Designing a minibinder against a peptidyl-prolyl cis-trans isomerase

This site on a eukaryotic peptidyl-prolyl cis-trans isomerase poses a mixed chemical problem. Phenylalanine, methionine, leucine and proline offer nonpolar surface, but acidic side chains and loop backbone lie close by. A binder has to cover the greasy parts without leaving polar groups deprived of both water and a partner.

Target sequence: MPKGKQAPAKGAKASTKTTKDNKEEKQKGCTKIKVRHILCEKQSKILEALAKLEEGKPFSQVATEYSEDKANQGGSLGWVIRGQMCGAFQDVAFNAPVGKYTQPFKTPFGYHIVLVEERK

Starting design, an 89-residue minibinder: SAEEEELMAGGSAPVRRLLRRFFRIARRMERKIREERPGERFARDLSRARRTAMQVLGQLEGDPELHDFFERFARRKVKMFREIIRAAR

Predicted complex (target, then binder):
Amino acid sequence: MPKGKQAPAKGAKASTKTTKDNKEEKQKGCTKIKVRHILCEKQSKILEALAKLEEGKPFSQVATEYSEDKANQGGSLGWVIRGQMCGAFQDVAFNAPVGKYTQPFKTPFGYHIVLVEERK
Amino acid sequence: SAEEEELMAGGSAPVRRLLRRFFRIARRMERKIREERPGERFARDLSRARRTAMQVLGQLEGDPELHDFFERFARRKVKMFREIIRAAR
Repeated sequence: MPKGKQAPAKGAKASTKTTKDNKEEKQKGCTKIKVRHILCEKQSKILEALAKLEEGKPFSQVATEYSEDKANQGGSLGWVIRGQMCGAFQDVAFNAPVGKYTQPFKTPFGYHIVLVEERK
Repeated sequence: SAEEEELMAGGSAPVRRLLRRFFRIARRMERKIREERPGERFARDLSRARRTAMQVLGQLEGDPELHDFFERFARRKVKMFREIIRAAR
């Protein structure tokens, strides 16, 4: 039963310890993701961006129009290494399916929608 | 700089390394503001500053007081830099 989805509500505790550095565990192989994001300081603005994505507009086009970070690059952050980010961004982005944008989520710098394009 | 000194005094060695990186980027951006108009490199620096700030916050998840202090400090810096980019366009 995939019930662990509520785990992020309480943040990292004993269940997400650094003890999983063993190579013997199931190698997810995901040490880097190639990712785009849309960042908006205001919630109303990220919701407008979400509505455009729901209309079927390309992610990079919506990011160019709405994102307050990397807009002129369609929101591209390039390759991001696991462990370099924190909190909701890392939890959401590294667990997101490739090719699908996420629902909006909050970080200290505003509201994000993320699209993972590739994993390694 | 008094805020920077307080953050450095409170942080562990790994946190201090990330803080020094954040401060270096922020000072570079502040210097660019004083000497010439920001451009695309300024926006790249802002993206790096945000990313570094999120790394610091991750290392401070076990220290809520210092986490909250750095979060407020970094948000003010990032907001100021973003407003400058917006005004230049």

Target residues are always labelled as such, and all others belong to the binder. At the start, binder helix 3 presents R50, R51, A53, M54, Q55 and L57, while helix 4 presents E71, A74, R75, V78 and R82. Structures and outcomes alike are computational: a prediction, not an assay, decides each verdict. Every round is built on and compared with the working design, meaning the best so far.

Round 1. Introduced into this binder, S47V is a large setback for predicted binding. S47, on helix 3, only grazes target D69 and K70, yet with valine the binder cannot be placed reliably. A branched, nonpolar group may fit poorly beside this charged loop. The starting design remains the working design.

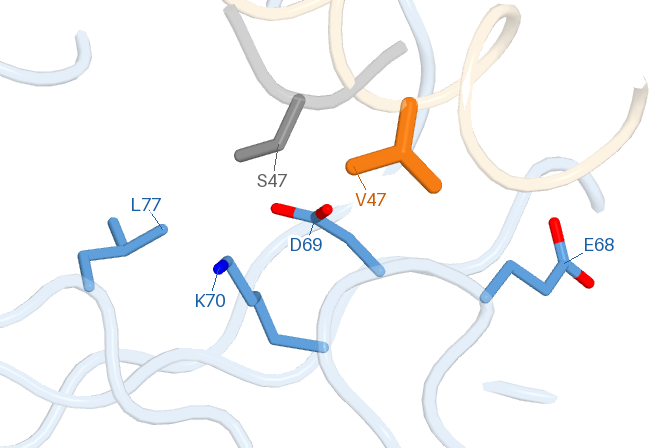
S47V is shown near target E68, D69 and K70, with the old side chain gray, the new one orange and target residues blue. Dashes in these pictures mark polar contacts in a single prediction; only those that persist from model to model count as bonds in the text.

Round 2. The M54E variant is set against the working design, and its predicted binding is about the same. M54, on helix 3, lies against target M85, F89 and F109. In a shifted pose, glutamate loses target F89 but keeps the other two and hydrogen-bonds to the backbone of target C86. That bond may offset the lost packing. Methionine stays.

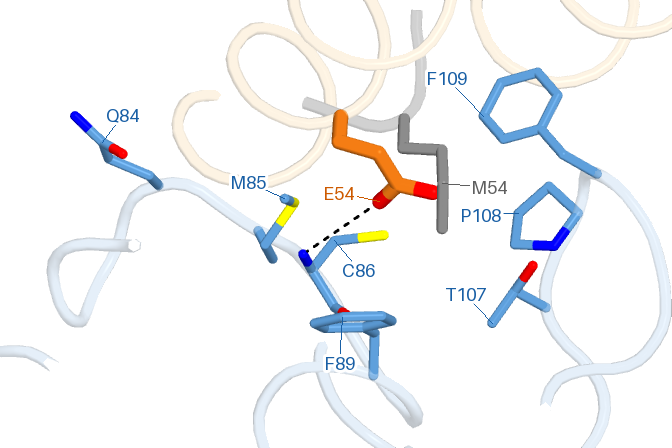
M54E is shown among target M85, C86, F89 and F109.

Round 3. Binding after S47Q/R82K is predicted to be much weaker. R82, on helix 4, forms salt bridges with target E41 and E68 in the working design, but the variant gives no dependable complex for comparison. Crowding at position 47 would agree with round 1, although lysine could also contribute. Neither is kept.

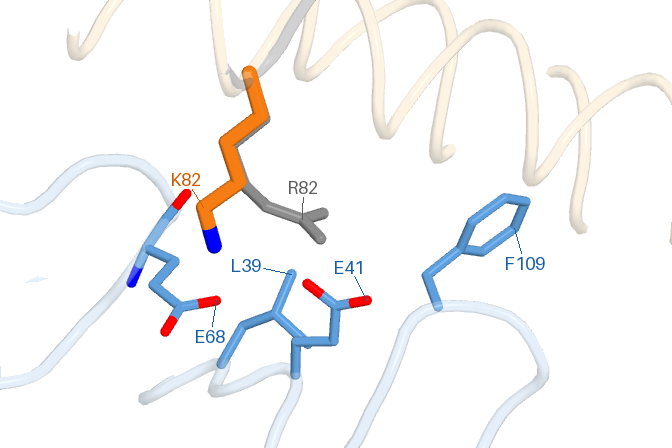
R82K, laid onto the earlier design's pose, is shown with target L39, E41, E68 and F109.

Round 4. For Q55T, the prediction is that binding improves greatly. Both residues rest against target Q84 from helix 3 and hydrogen-bond to its backbone, but threonine comes with an additional bond between the two main chains. Elsewhere, E40 gains a hydrogen bond to target N72. The shorter side chain may let the helix settle closer. Q55T enters the working design.

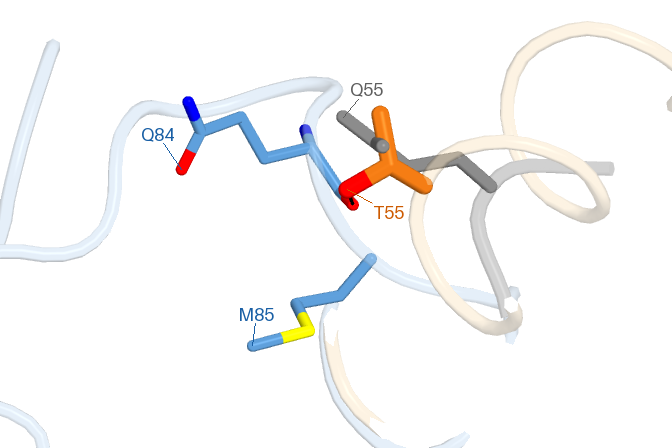
Q55T is shown beside target Q84 and M85.

Round 5. Introduced into the working design, E71D is a major setback for modelled binding. E71, on helix 4, leans on target P108, and with aspartate no trustworthy pose emerges. The charge is unchanged, which suggests that glutamate's extra reach or greater preference for helices matters. E71 stays.

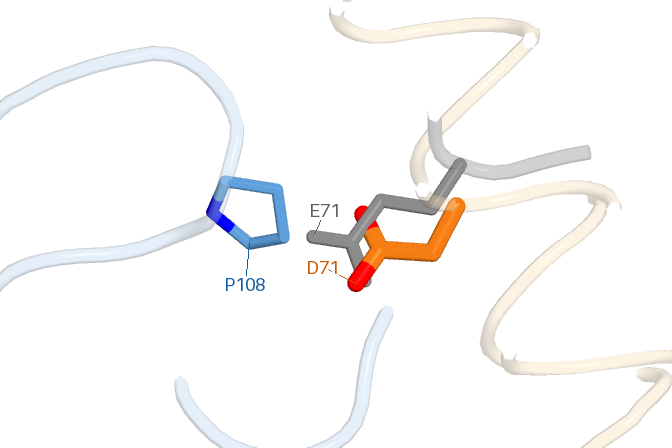
E71D is shown beside target P108.

Round 6. The M54S/R75L variant is compared with the working design, and its computed binding is far inferior. M54 now touches target M85, C86, F89, T107 and F109, while R75, on helix 4, contacts target P108 and hydrogen-bonds to its backbone. Serine offers little packing surface, and leucine's side chain cannot make that bond. Either could explain why the variant lacks a reliable placement, and both are dropped.

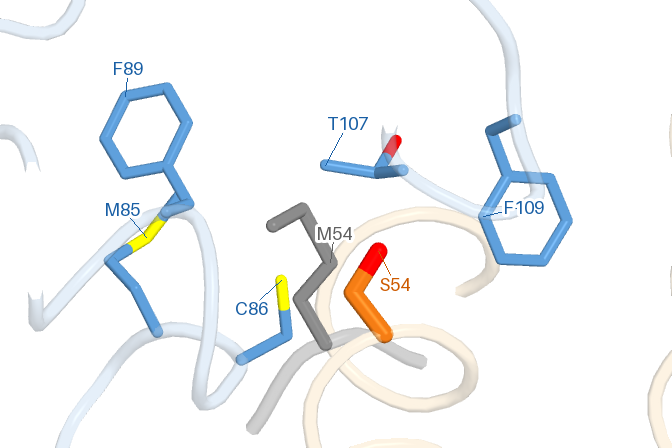
M54S is shown among target M85, C86, F89, T107 and F109.

Round 7. Binding after S47G/V56I/R75Q is expected to be weaker. Glycine removes the hydrogen bond that S47 now makes to target D69, and E40 loses its bond to target N72. Position 56, on helix 3, has no consistent target contact either way, and Q75 preserves arginine's interactions with target P108. The losses may outweigh new contacts from R51 to target D69 and L57 to target F109, but no substitution is isolated. The working design stands.

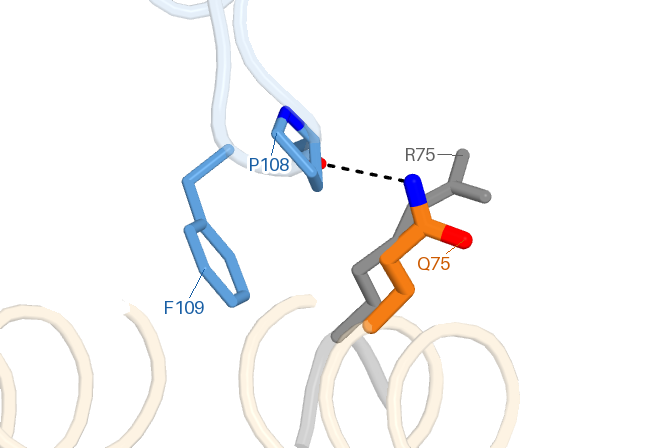
R75Q is shown with target P108 and F109.

Round 8. With R75T, predicted binding worsens sharply. Threonine touches target P108 and F109 but gives up the backbone hydrogen bond. Further along helix 4, R82 loses its packing against target E41 and its salt bridge to target E68, which pairs with R86 instead. A short side chain branched near the backbone may change how this helix sits. R75 stays.

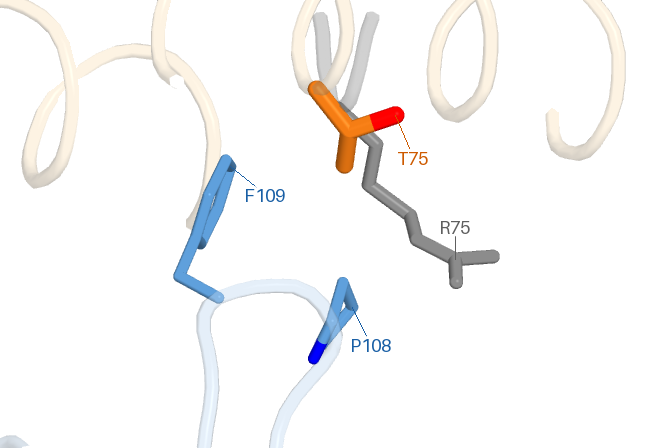
R75T is shown with target P108 and F109.

Round 9. Introduced together, R50F/T55Q/R82H are a large setback for predicted binding. On helix 3, F50 keeps target F109 but trades contact with target L39 and a salt bridge to target D69 for packing against target H37 and H112. H82 loses the salt bridges to target E41 and E68, and Q55 reverses round 4. Abandoning several acidic partners at once may be costly, though the blame cannot be divided. None is kept.

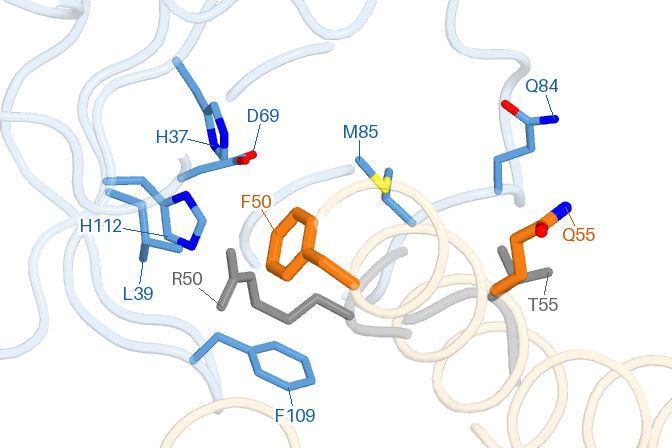
R50F and T55Q are shown with target H37, L39, D69, Q84, F109 and H112.

Round 10. The M54I/A74L variant is set against the working design, and its modelled binding is far inferior. M54 and A74, the latter on helix 4, both meet target F109, and the variant has no credible docked arrangement. Branching at 54 or added bulk at 74 could disturb the fit around that ring. Both are discarded.

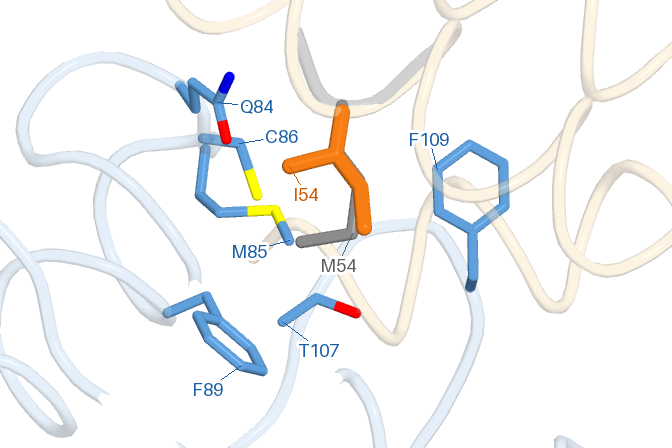
M54I, laid onto the earlier design's pose, is shown among target M85, F89, T107 and F109.

Round 11. Binding after R51M/R75M is predicted to be about the same. On helix 3, R51 hydrogen-bonds to the backbone of target L77 and W79, whereas M51 simply lies against target L77 and retains target M85. M75 keeps contact with target P108 without the hydrogen bond. Long, flexible side chains seem able to serve here through packing alone. The working design is unchanged.

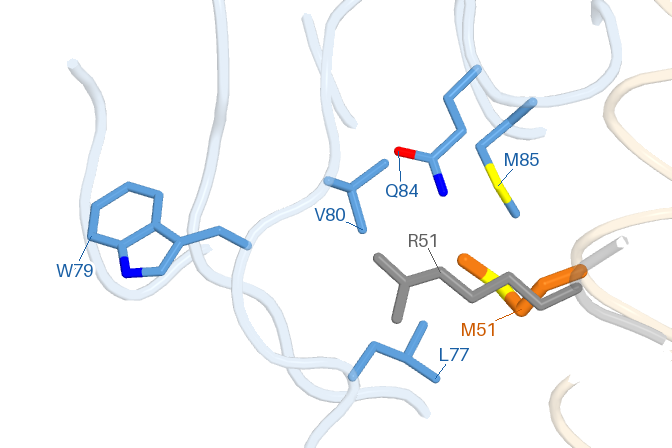
R51M is shown with target L77, W79 and M85.

Round 12. In the case of R51K/R82Q, predicted binding holds. K51 loses arginine's backbone bonds and only brushes target Q84 and M85, while Q82 gives up the salt bridges to target E41 and E68. R86 picks up target E68, which may compensate. Neither replaced arginine appears indispensable, but the substitutions are not carried forward.

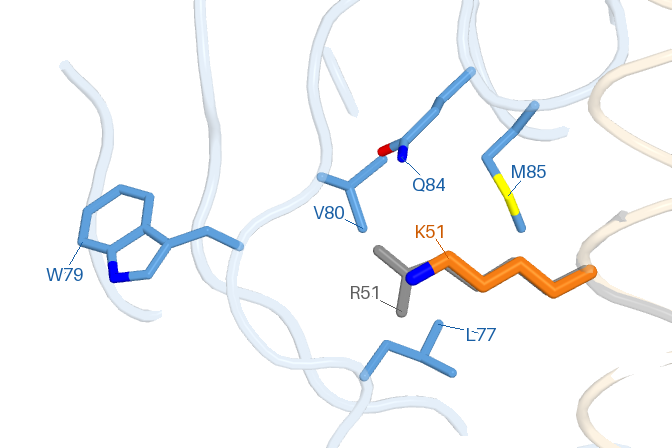
R51K is shown with target L77, W79, Q84 and M85.

Round 13. Introduced into this binder, R50I/R75Q is an improvement for predicted binding. I50 keeps target F109 while losing target L39 and the salt bridge to target D69, and Q75 maintains both interactions with target P108. R82 loses its salt bridges but bonds to the backbone of target F109. L57 also reaches that residue, and loop residue E61 bonds to the backbone of target G87. A better fit around the nonpolar patch may outweigh the lost ion pairs. Both substitutions join the working design and share the credit.

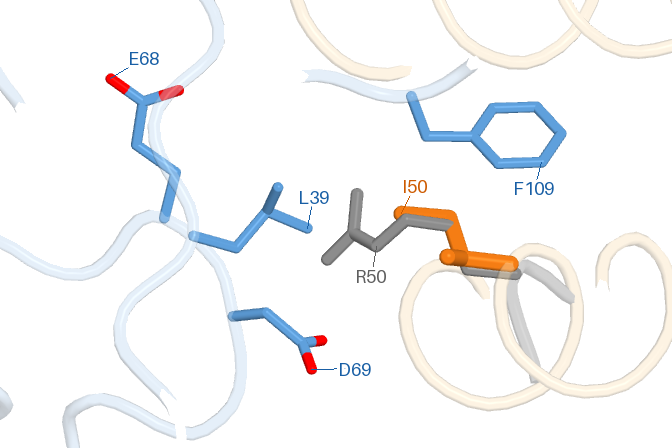
R50I is shown with target L39, E68, D69 and F109.

Round 14. The E71Q/R82K/R86H variant is weighed against the working design, and its computed binding is far inferior. Q71 still meets target P108, and K82 keeps the bond to target F109 but no longer touches target E41. On helix 4, H86 loses the salt bridges that R86 makes to target E41 and E68, and the E61 bond also disappears. Leaving those target glutamates without a partner is a plausible cause. None is kept.

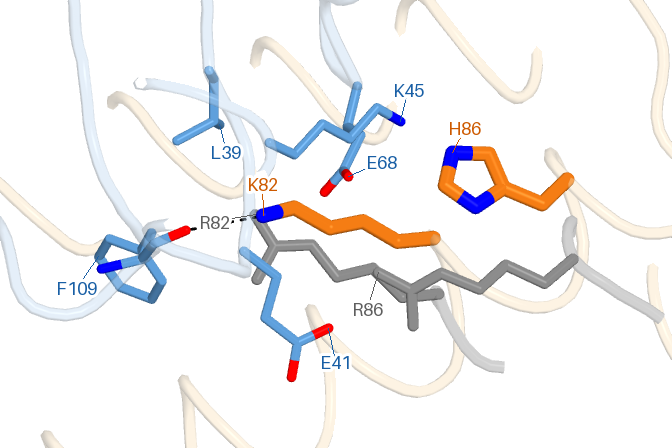
R82K and R86H are shown with target E41, K45, E68 and F109.

Round 15. Binding after P38V/S47G/T55Q is predicted to be stronger. Loop position 38 makes no lasting target contact with either residue. G47 loses the hydrogen bond to target D69, and Q55 touches target Q84 without bonding to its backbone. Meanwhile, R51 exchanges its bonds to target L77, W79 and Q84 for a salt bridge to target D69. That bridge also accompanies glycine in round 7, so the contacts do not fully explain the gain. All three substitutions are carried forward.

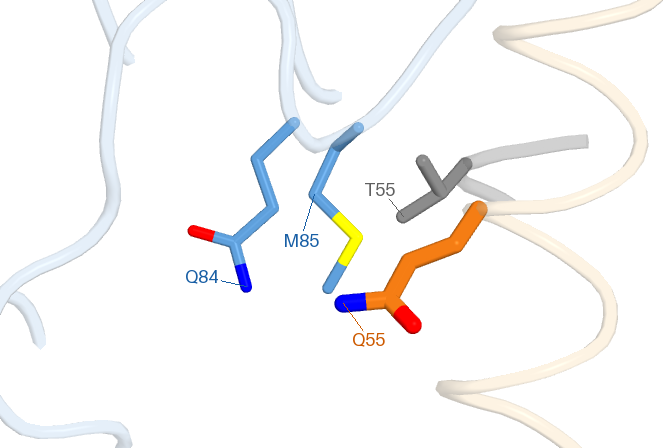
T55Q is shown beside target Q84 and M85.

Round 16. With E71G/A74G/Q75V, modelled binding worsens greatly. G71 loses target P108, G74 scarcely reaches target F109, and V75 keeps its packing but not the bond to the backbone of target P108. Besides removing contact surface, two glycines probably make helix 4 less stable. The set is dropped.

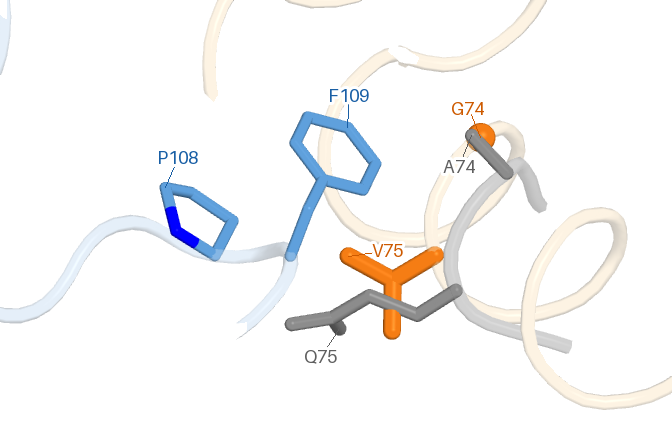
Q75V and A74G are shown with target P108 and F109.

Round 17. Introduced into the working design, R48K is a neutral change for predicted binding. Either side chain on helix 3 makes only glancing contact with target D69, and the positive charge is conserved, so there is probably little to disturb. R48 stays.

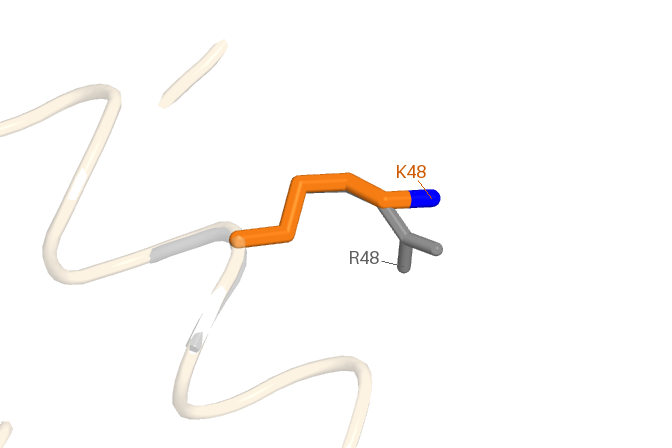
R48K is shown with no target residue close enough to be drawn.

Round 18. The A43Y/M54R/Q75M variant is set against the working design, and its predicted binding is far inferior. Beforehand, A43 on helix 3 skims target E68, M54 nestles among target M85, F89, F109 and H112, and Q75 lies against target P108 and F109. The variant cannot be positioned with confidence. Since M75 is tolerated in round 11, the bulky tyrosine or the large, cationic arginine seems the likelier cause. None is kept.

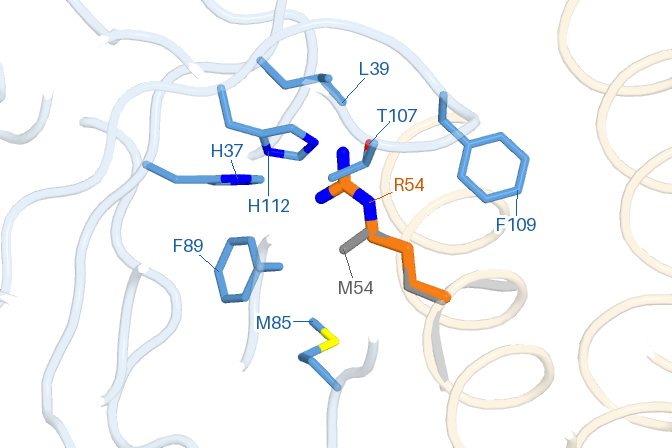
M54R, laid onto the earlier design's pose, is shown among target M85, F89, F109 and H112.

Round 19. Binding after M54V/Q75Y is expected to be much weaker. V54 retains only target F109 among methionine's partners, and Y75 loses the backbone bond while hardly meeting target P108 and F109. Valine may be too short and tyrosine too bulky, but their effects are not separated. Both are rejected.

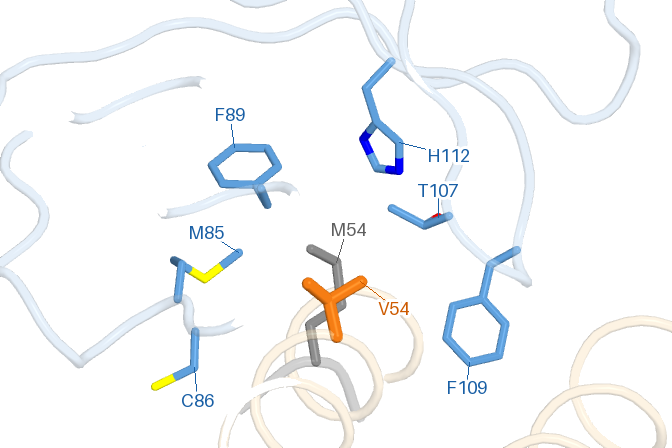
M54V is shown among target M85, F89, F109 and H112.

The best design overall comes from round 15 and is predicted to bind far better than the start, with a confidently modelled interface. It carries P38V/S47G/R50I/R75Q, position 55 having returned to glutamine.

Final sequence: SAEEEELMAGGSAPVRRLLRRFFRIARRMERKIREERVGERFARDLGRAIRTAMQVLGQLEGDPELHDFFERFAQRKVKMFREIIRAAR

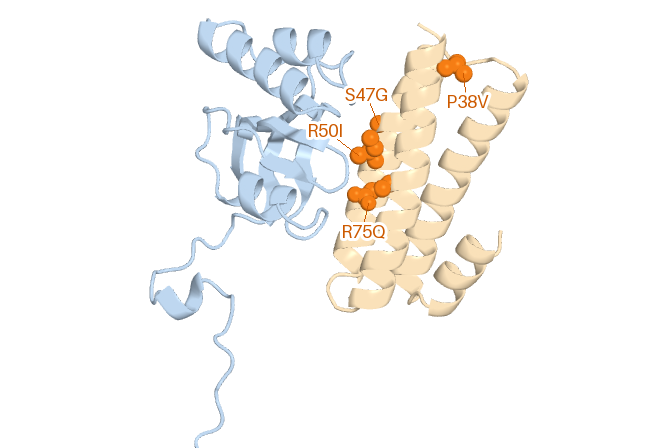
The whole final complex is shown with the target pale blue, the binder pale orange and side chains that differ from the start as orange spheres.

The predictions favor a binder that surrounds target P108 and F109 with two helices, using I50, A53, M54 and L57 on one and E71, A74, Q75 and V78 on the other. Position 54 suits methionine, which also reaches target M85, F89 and H112. Glutamate is tolerated there in the starting design, whereas serine, isoleucine, valine and arginine appear only in much poorer combinations. Position 71 prefers glutamate to aspartate, and alanine is the safest choice at 74. Position 75 favors a long side chain without early branching, such as glutamine, arginine or methionine, and its hydrogen bond appears optional.

Around that core, the predictions favor a small residue at 47 and an arginine at 82 or 86 to pair with target E41 and E68. Positions 48 and 51 accept the replacements tried. At 55, facing target Q84, threonine is strongly favored when tested alone, although the best combination carries glutamine. The changes to avoid are larger side chains at 47, shortening at 71, threonine at 75, paired glycines in helix 4, and combinations that leave the target's acidic edge without a positive partner.